# Antibody Fv designs against SecB

The target was SecB from Burkholderiales, a chaperone that holds proteins unfolded for export. Its site comprised helical residues (D90, Q91, A94, V95, I98, A99, Q102, I103, Q132, Y135, E136), strand residues (V8, F9, I11) and loop residues (P7, N86, L87, P88). Every structure and binding effect described here was computed, not measured.

Target: MSDDLTPVFQIQRVYLKDLSLEQPNSPAILTSQEQPSVDIQLGVGMEQVADGVVEVTVTATVTTKLQDKTVFLVEAKQAGIFEIRNLPEDQMGAVVGIACPQIVYPYLRGNVADVIQRAGFPPVHLAEINFQAMYEQQQAAAQ

Starting Fv: VH: EVKLVESGPELKKPGETVKISCKASGFTFTDYTINWVKQAPGKGLKWMGWIMAIVGAPTYADDFKGRFAFSLETSASTAYLQINNLKNEDTATYFCARSEIVDFAMEYWGQGTTLTVSS VL: DIVMTQAPATLSVTPGDRVSLSCRASQSGKHFFYWYQQKSHESPRLLLKYAKQLVSGIPSRFSGSGSGSDFTLTINSVEPEDVGMYYCQNSSFLSTTFGGGTKLEIK

Folding the sequences together gives this model.
């Protein structure tokens, strides 16, 4: 049996790549009893680090506002470094676009909730993401 | 010894819910993926999807995106298949099978759970 | 989705015969390909990985060949214990498709 035929998938590292918190209108805005609106933006990125090694990053941007004034802004980037070898060409996209973000995302959810609590607010728990559906939609659009 | 032991036979009526278990032993549960495979009486094998044990992230085949849910109890090394709003066509044997995340070979199989759905 | 077509649907043989089972994928894929045996009232058993690689513990009378979209399982000298269903599998991360199966029976 040749080792060149055996698929490899290894999690090399999962780490918090970037984290920022801003509260630009504190303390005055904290006296309001109105419920702020919450906007959450998510992004997935990939960077080849070396032959057979990729970094997949999931980014969350959480913005809360009261009447166009920002209460807090959190941006977090959670990254994973993966060794992936000996996969058929058409499978690499799915592993990087689905499996890797799925593995990284729970760490991002934890870090976002934690930093919001440290900011003095109830935690915002990021929703579950169907990365398979996102990937399949992207593949359909590219055709 | 790698083993997958499924829960016992189920007899259900249309509209009910069933939850089938697959208890793993003899390996590090979180290193692997658990597949679910359906076999209707007298029919072939039909892959339903899989769930990565490390994070509990399911992938479903197109025909099983809906009434079917995969879940885990990691502390018990157990995978679950739940089928909601049962239909007569769900009558089948359901297998769990272990594979690696990127090697989809199902080398170890549970014994199968027979589900009968009839009114 | 990829359709896997197995032929023949049923194969009736005499012990000692050399037999070949065919599996054709509807698309020439860069996917992994596997063969399984299922005896009556049993769970499937993996025979071959990557179309050609014999799994540990499987008798050497089993072999696989093919690439692209056309694959063959060969049993060099059929034994009575080989009776059962044989399934091919084409697999990727998002999708696994089994063929419809070939029933192997003794005359």

Numbering is sequential along each chain. Binder residues are marked VH or VL, and unmarked residues belong to SecB.

## VH M52L/VL S92G

With VH M52L/VL S92G, predicted binding went up sharply. VH M52 had rested against A99 and Q102, whereas the leucine met I103, a suitably hydrophobic partner. VH V55 shifted from I103 to Q102, and VH V102 gained V8. VL position 92 only grazed Q91 as either serine or glycine. The mutations could not be credited separately, and together they became the parent sequence.

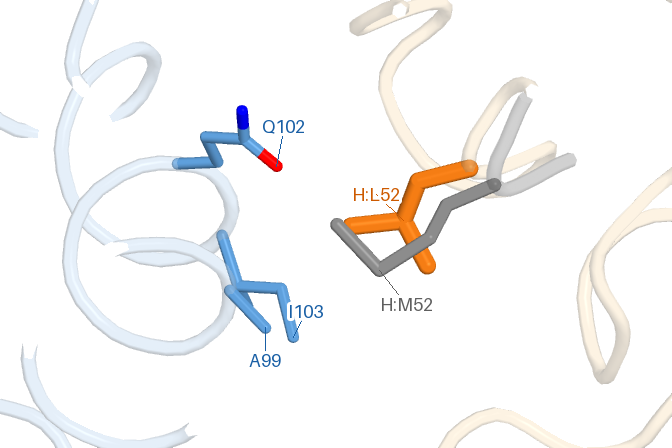
VH M52L beside A99, Q102 and I103, with the old side chain gray, the new one orange and target residues blue. These views use one predicted model apiece and draw its polar contacts as dashes; the discussion ignores those that don't recur across predictions.

## VL F32H/Y50L/L94G

When VL F32H/Y50L/L94G was introduced, modelled binding weakened greatly, and the parent was kept. VL F32 had covered P7, L87 and P88, VL Y50 had met P7, and VL L94 had touched A94, I98, Q132 and Y135. The variant had no reliable pose. Aromatic rings stack well against proline, so replacing them while deleting the leucine side chain probably cost too much nonpolar contact.

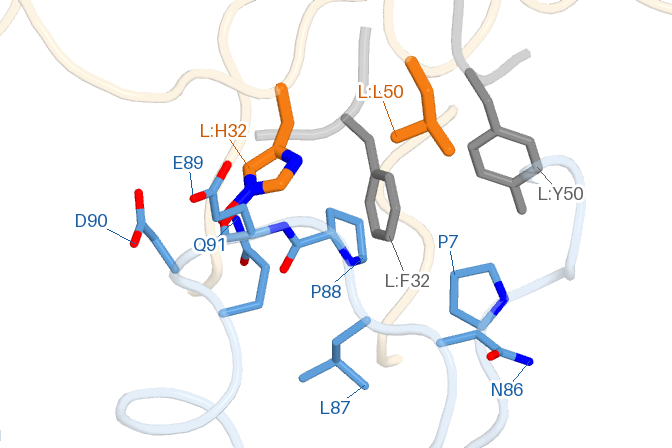
VL F32H/Y50L near P7, L87 and P88.

## VH D103Y/VL Y50F

The VH D103Y/VL Y50F variant was predicted to bind less tightly than the parent sequence and was set aside. Both positions still touched P7, and the new tyrosine also reached T6. VH V55 regained I103, but VH V102 lost V95. The larger residue may have displaced its neighbor, though the missing VL hydroxyl could also have mattered.

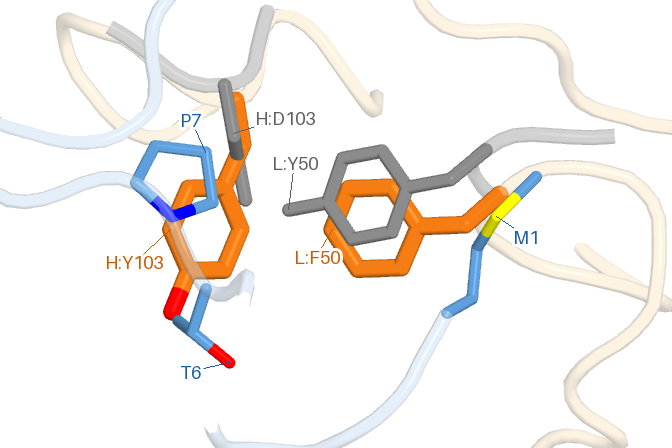
VH D103Y/VL Y50F beside T6 and P7.

## VH V55R/V102D

Making VH V55R/V102D sent predicted binding far down, so neither mutation was kept. VH V55 had lain against Q102 and P106, while VH V102 had nestled among P7, V8, F9, L87 and V95. No dependable pose emerged. Burying a carboxylate in that hydrophobic patch was a likely cause, although the arginine may have contributed.

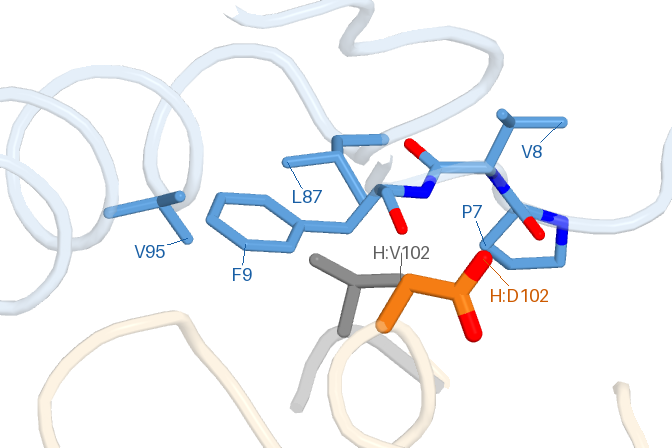
VH V102D, laid onto the parent's pose, among P7, V8, F9, L87 and V95.

## VH L52I/VL Y50F

With VH L52I/VL Y50F introduced, computed binding weakened, and the parent stood. The isoleucine touched A99 instead of I103, which VH V55 picked up. VL F50 kept P7, but VL F32 lost L87. Both designs containing VL Y50F had fared worse, hinting that the hydroxyl helped, but neither isolated it.

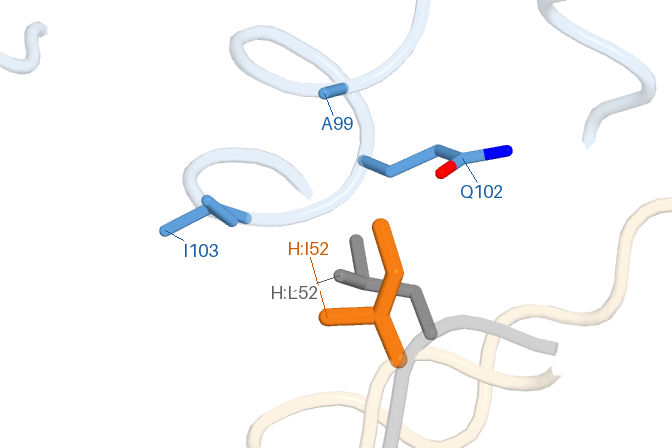
VH L52I beside A99, Q102 and I103.

## VL K30F/H31Y/L94R

The VL K30F/H31Y/L94R variant was expected to bind far less tightly than the parent and was dropped. VL K30 had touched D90, and VL H31 had hydrogen-bonded to Q91. The variant could not be placed with confidence. It removed a positive charge near acidic D90 and put one where VL L94 had met A94, I98 and Y135, either of which could have hurt.

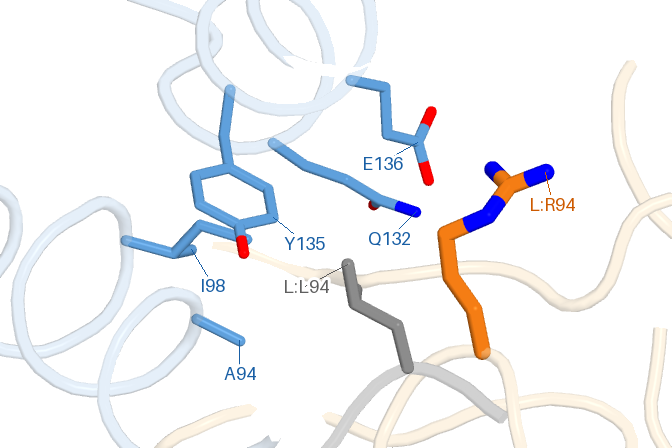
VL L94R, laid onto the parent's pose, near A94, I98, Q132, Y135 and E136.

## VH A57Y/F104N

After VH A57Y/F104N, predicted binding went down, and the parent was retained. The tyrosine touched Q102 as the alanine had, while the asparagine gave up a marginal contact with Q91. VH I54 and VH V55 gained I103, but VH T59 and the VH Y60 backbone lost Q132. The bulky ring may have shifted CDR-H2, and relieving a like-charge approach between VH D62 and E136 did not compensate.

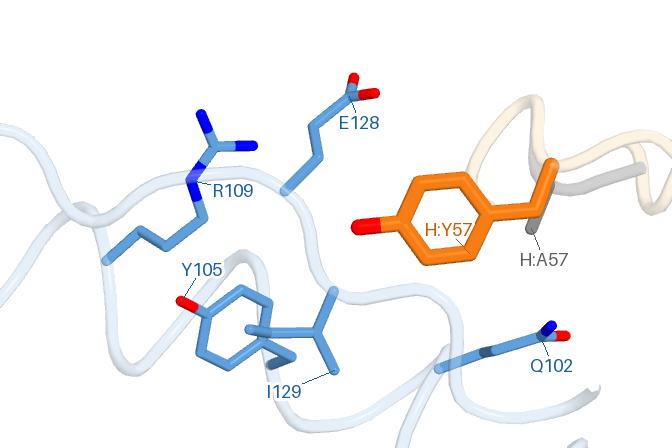
VH A57Y near Q102, Y105 and R109.

## VH T59I/VL S91G

Introducing VH T59I/VL S91G improved modelled binding, and this design became the parent sequence. The isoleucine lay against Q132 as the threonine had, perhaps covering more of the glutamine's aliphatic portion. VL position 91 made no lasting target contact in either form, so any effect there was presumably indirect. VH V55 traded P106 for I103, and VL F32 lost L87.

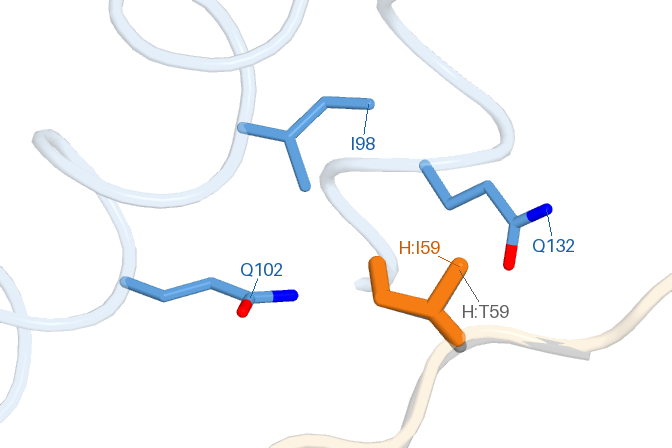
VH T59I near I98, Q102 and Q132.

## VH I54E/VL H31N/G92W

The VH I54E/VL H31N/G92W variant was predicted to bind much less tightly than the parent and was discarded. The glutamate brought charge near hydrophobic I11, brushing it and Y107 where the isoleucine had brushed I11 and I103. VL N31 kept the histidine's hydrogen bond to Q91 but not that to D90. The tryptophan pressed against Q91, and the VL F93 backbone lost its hydrogen bond to that residue, suggesting crowding.

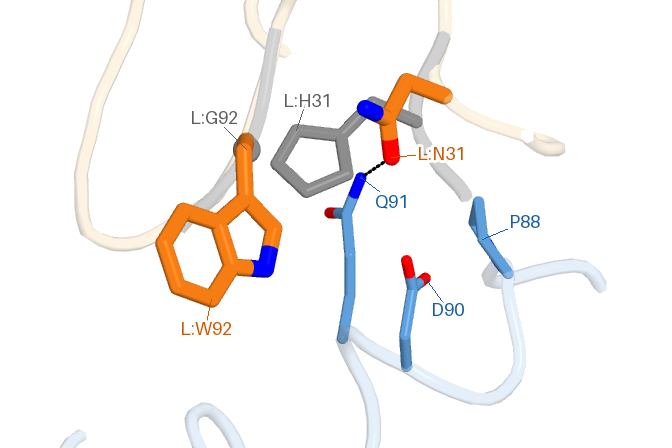
VL H31N/G92W beside P88, D90 and Q91.

## VH I101F/VL F93M

With VH I101F/VL F93M, computed binding fell, leaving the parent in place. VH F101 kept F9 and added A99, while VH V102 lost V8. VL M93 retained the phenylalanine's contacts with A94, V95, I98 and A99, and the backbone bond to Q91. These small changes explained little, although flexible methionine may have filled the helical surface less well than a ring.

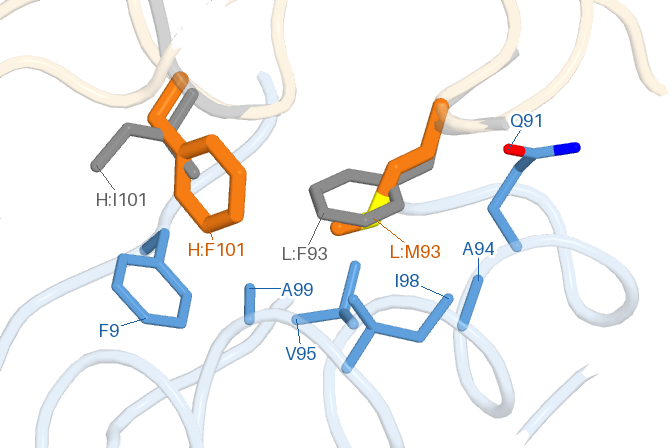
VH I101F/VL F93M near F9, A94, V95, I98 and A99.

## VH V102N/D103M

When VH V102N/D103M was introduced, predicted binding weakened greatly, and the design was not kept. The asparagine hydrogen-bonded to the V8 backbone and still touched F9 and L87, but lost the valine's packing with P7, V8 and V95. The methionine kept P7, and VH F104 gained Q91. As with aspartate earlier, a polar group seemed a poor substitute for valine in this patch.

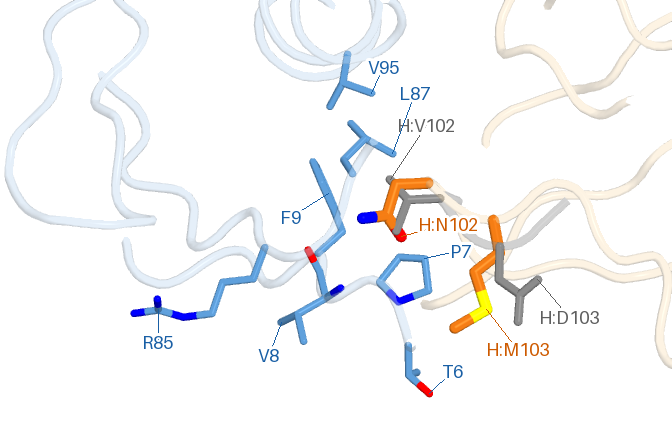
VH V102N/D103M among P7, V8, F9, L87 and V95.

## VH L52G/VL H31F/T96S

The VH L52G/VL H31F/T96S variant was predicted to bind more tightly than the parent sequence and replaced it. VH L52 had by then settled against A99. The glycine made no stable contact, and VH V55 moved from I103 to A99. VL F31 gave up the histidine's hydrogen bonds to D90 and Q91 and only skimmed P88, while VL position 96 stayed clear of the target. The contacts did not explain the gain, but showed that those bonds and the leucine were dispensable in this combination.

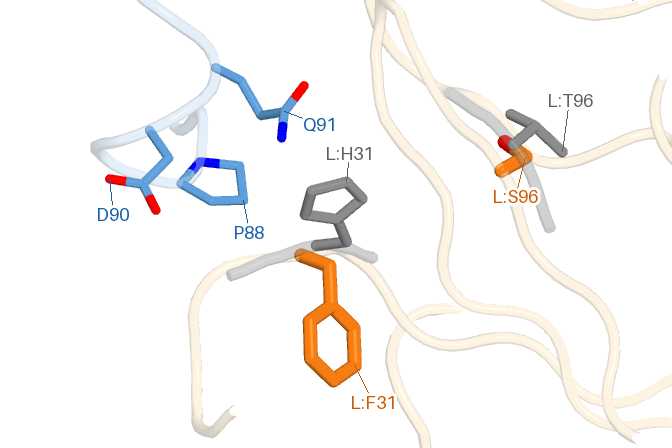
VL H31F/T96S, shown with P88, D90 and Q91.

## VH P58I/I59T

Making VH P58I/I59T lowered expected binding steeply, and the parent remained. Position 58 of VH only grazed Q132 either way. The restored threonine hydrogen-bonded to Q132, but the VH Y60 backbone bond to it disappeared, and VH V55 and VH A57 lost Q102. Removing the proline may have loosened CDR-H2, though the loss of isoleucine could have shared responsibility.

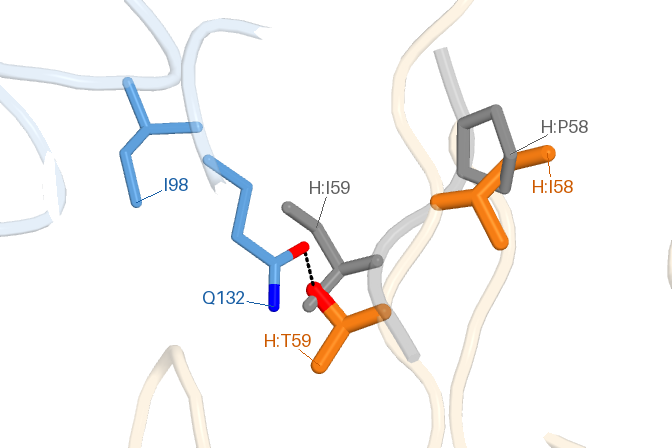
VH P58I/I59T near I98 and Q132.

## VH A57P/D103R/VL Y50H

With VH A57P/D103R/VL Y50H introduced, modelled binding weakened greatly, and the mutations were dropped. VH P57 and VH V55 gained backbone hydrogen bonds to Q102, and the arginine added one to the P7 backbone. However, VL H50 lost the tyrosine's contact with P7, and VL K30 left D90. The new bonds apparently could not offset these losses.

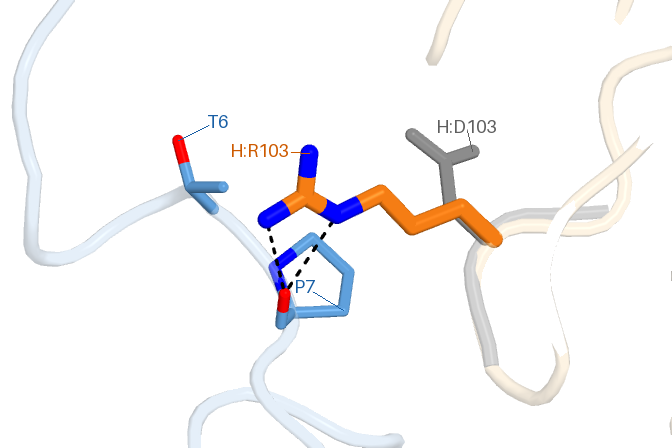
VH D103R beside T6 and P7.

## What the predictions favored

The best design carried VH M52G/T59I and VL H31F/S91G/S92G/T96S. It had a confidently modelled interface and was predicted to bind far better than the starting Fv.

Final Fv: VH: EVKLVESGPELKKPGETVKISCKASGFTFTDYTINWVKQAPGKGLKWMGWIGAIVGAPIYADDFKGRFAFSLETSASTAYLQINNLKNEDTATYFCARSEIVDFAMEYWGQGTTLTVSS VL: DIVMTQAPATLSVTPGDRVSLSCRASQSGKFFFYWYQQKSHESPRLLLKYAKQLVSGIPSRFSGSGSGSDFTLTINSVEPEDVGMYYCQNGGFLSSTFGGGTKLEIK

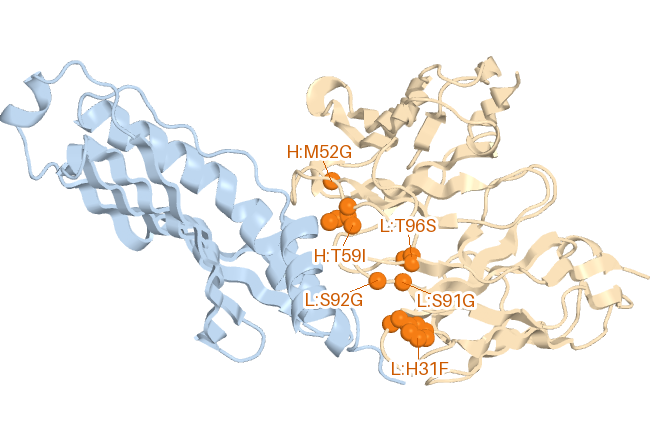
The final complex, with SecB pale blue, the Fv pale orange and side chains differing from the start as orange spheres.

The predictions favored hydrophobic coverage of two neighboring surfaces. VH V102 filled the patch formed by P7, V8, F9, L87 and V95, with VH I101 against F9 and the rings of VL F32 and VL Y50 against P7. VL F93 and VL L94 covered the helical face from A94 to A99, with the leucine extending to Y135.

CDR-H2 did best with compact nonpolar residues: VH I54 at I103, VH V55 and VH A57 at Q102, and VH I59 at Q132. Glycine was accommodated at VH 52, VL 91 and VL 92. Polar support came from backbone hydrogen bonds (VH Y60 to Q132, VL F93 to Q91) and salt bridges (VL K30 to D90, VH K65 to E136), although VH D62 remained near like-charged E136.

Because mutations always came in groups, advice on single positions is inferred. The predictions disfavored polar or charged residues at VH 102, glycine or arginine at VL 94, large rings at VH 57 or VL 92, and replacing VH P58, VH D103 or VL Y50. New hydrogen bonds did not rescue designs that gave up nonpolar packing.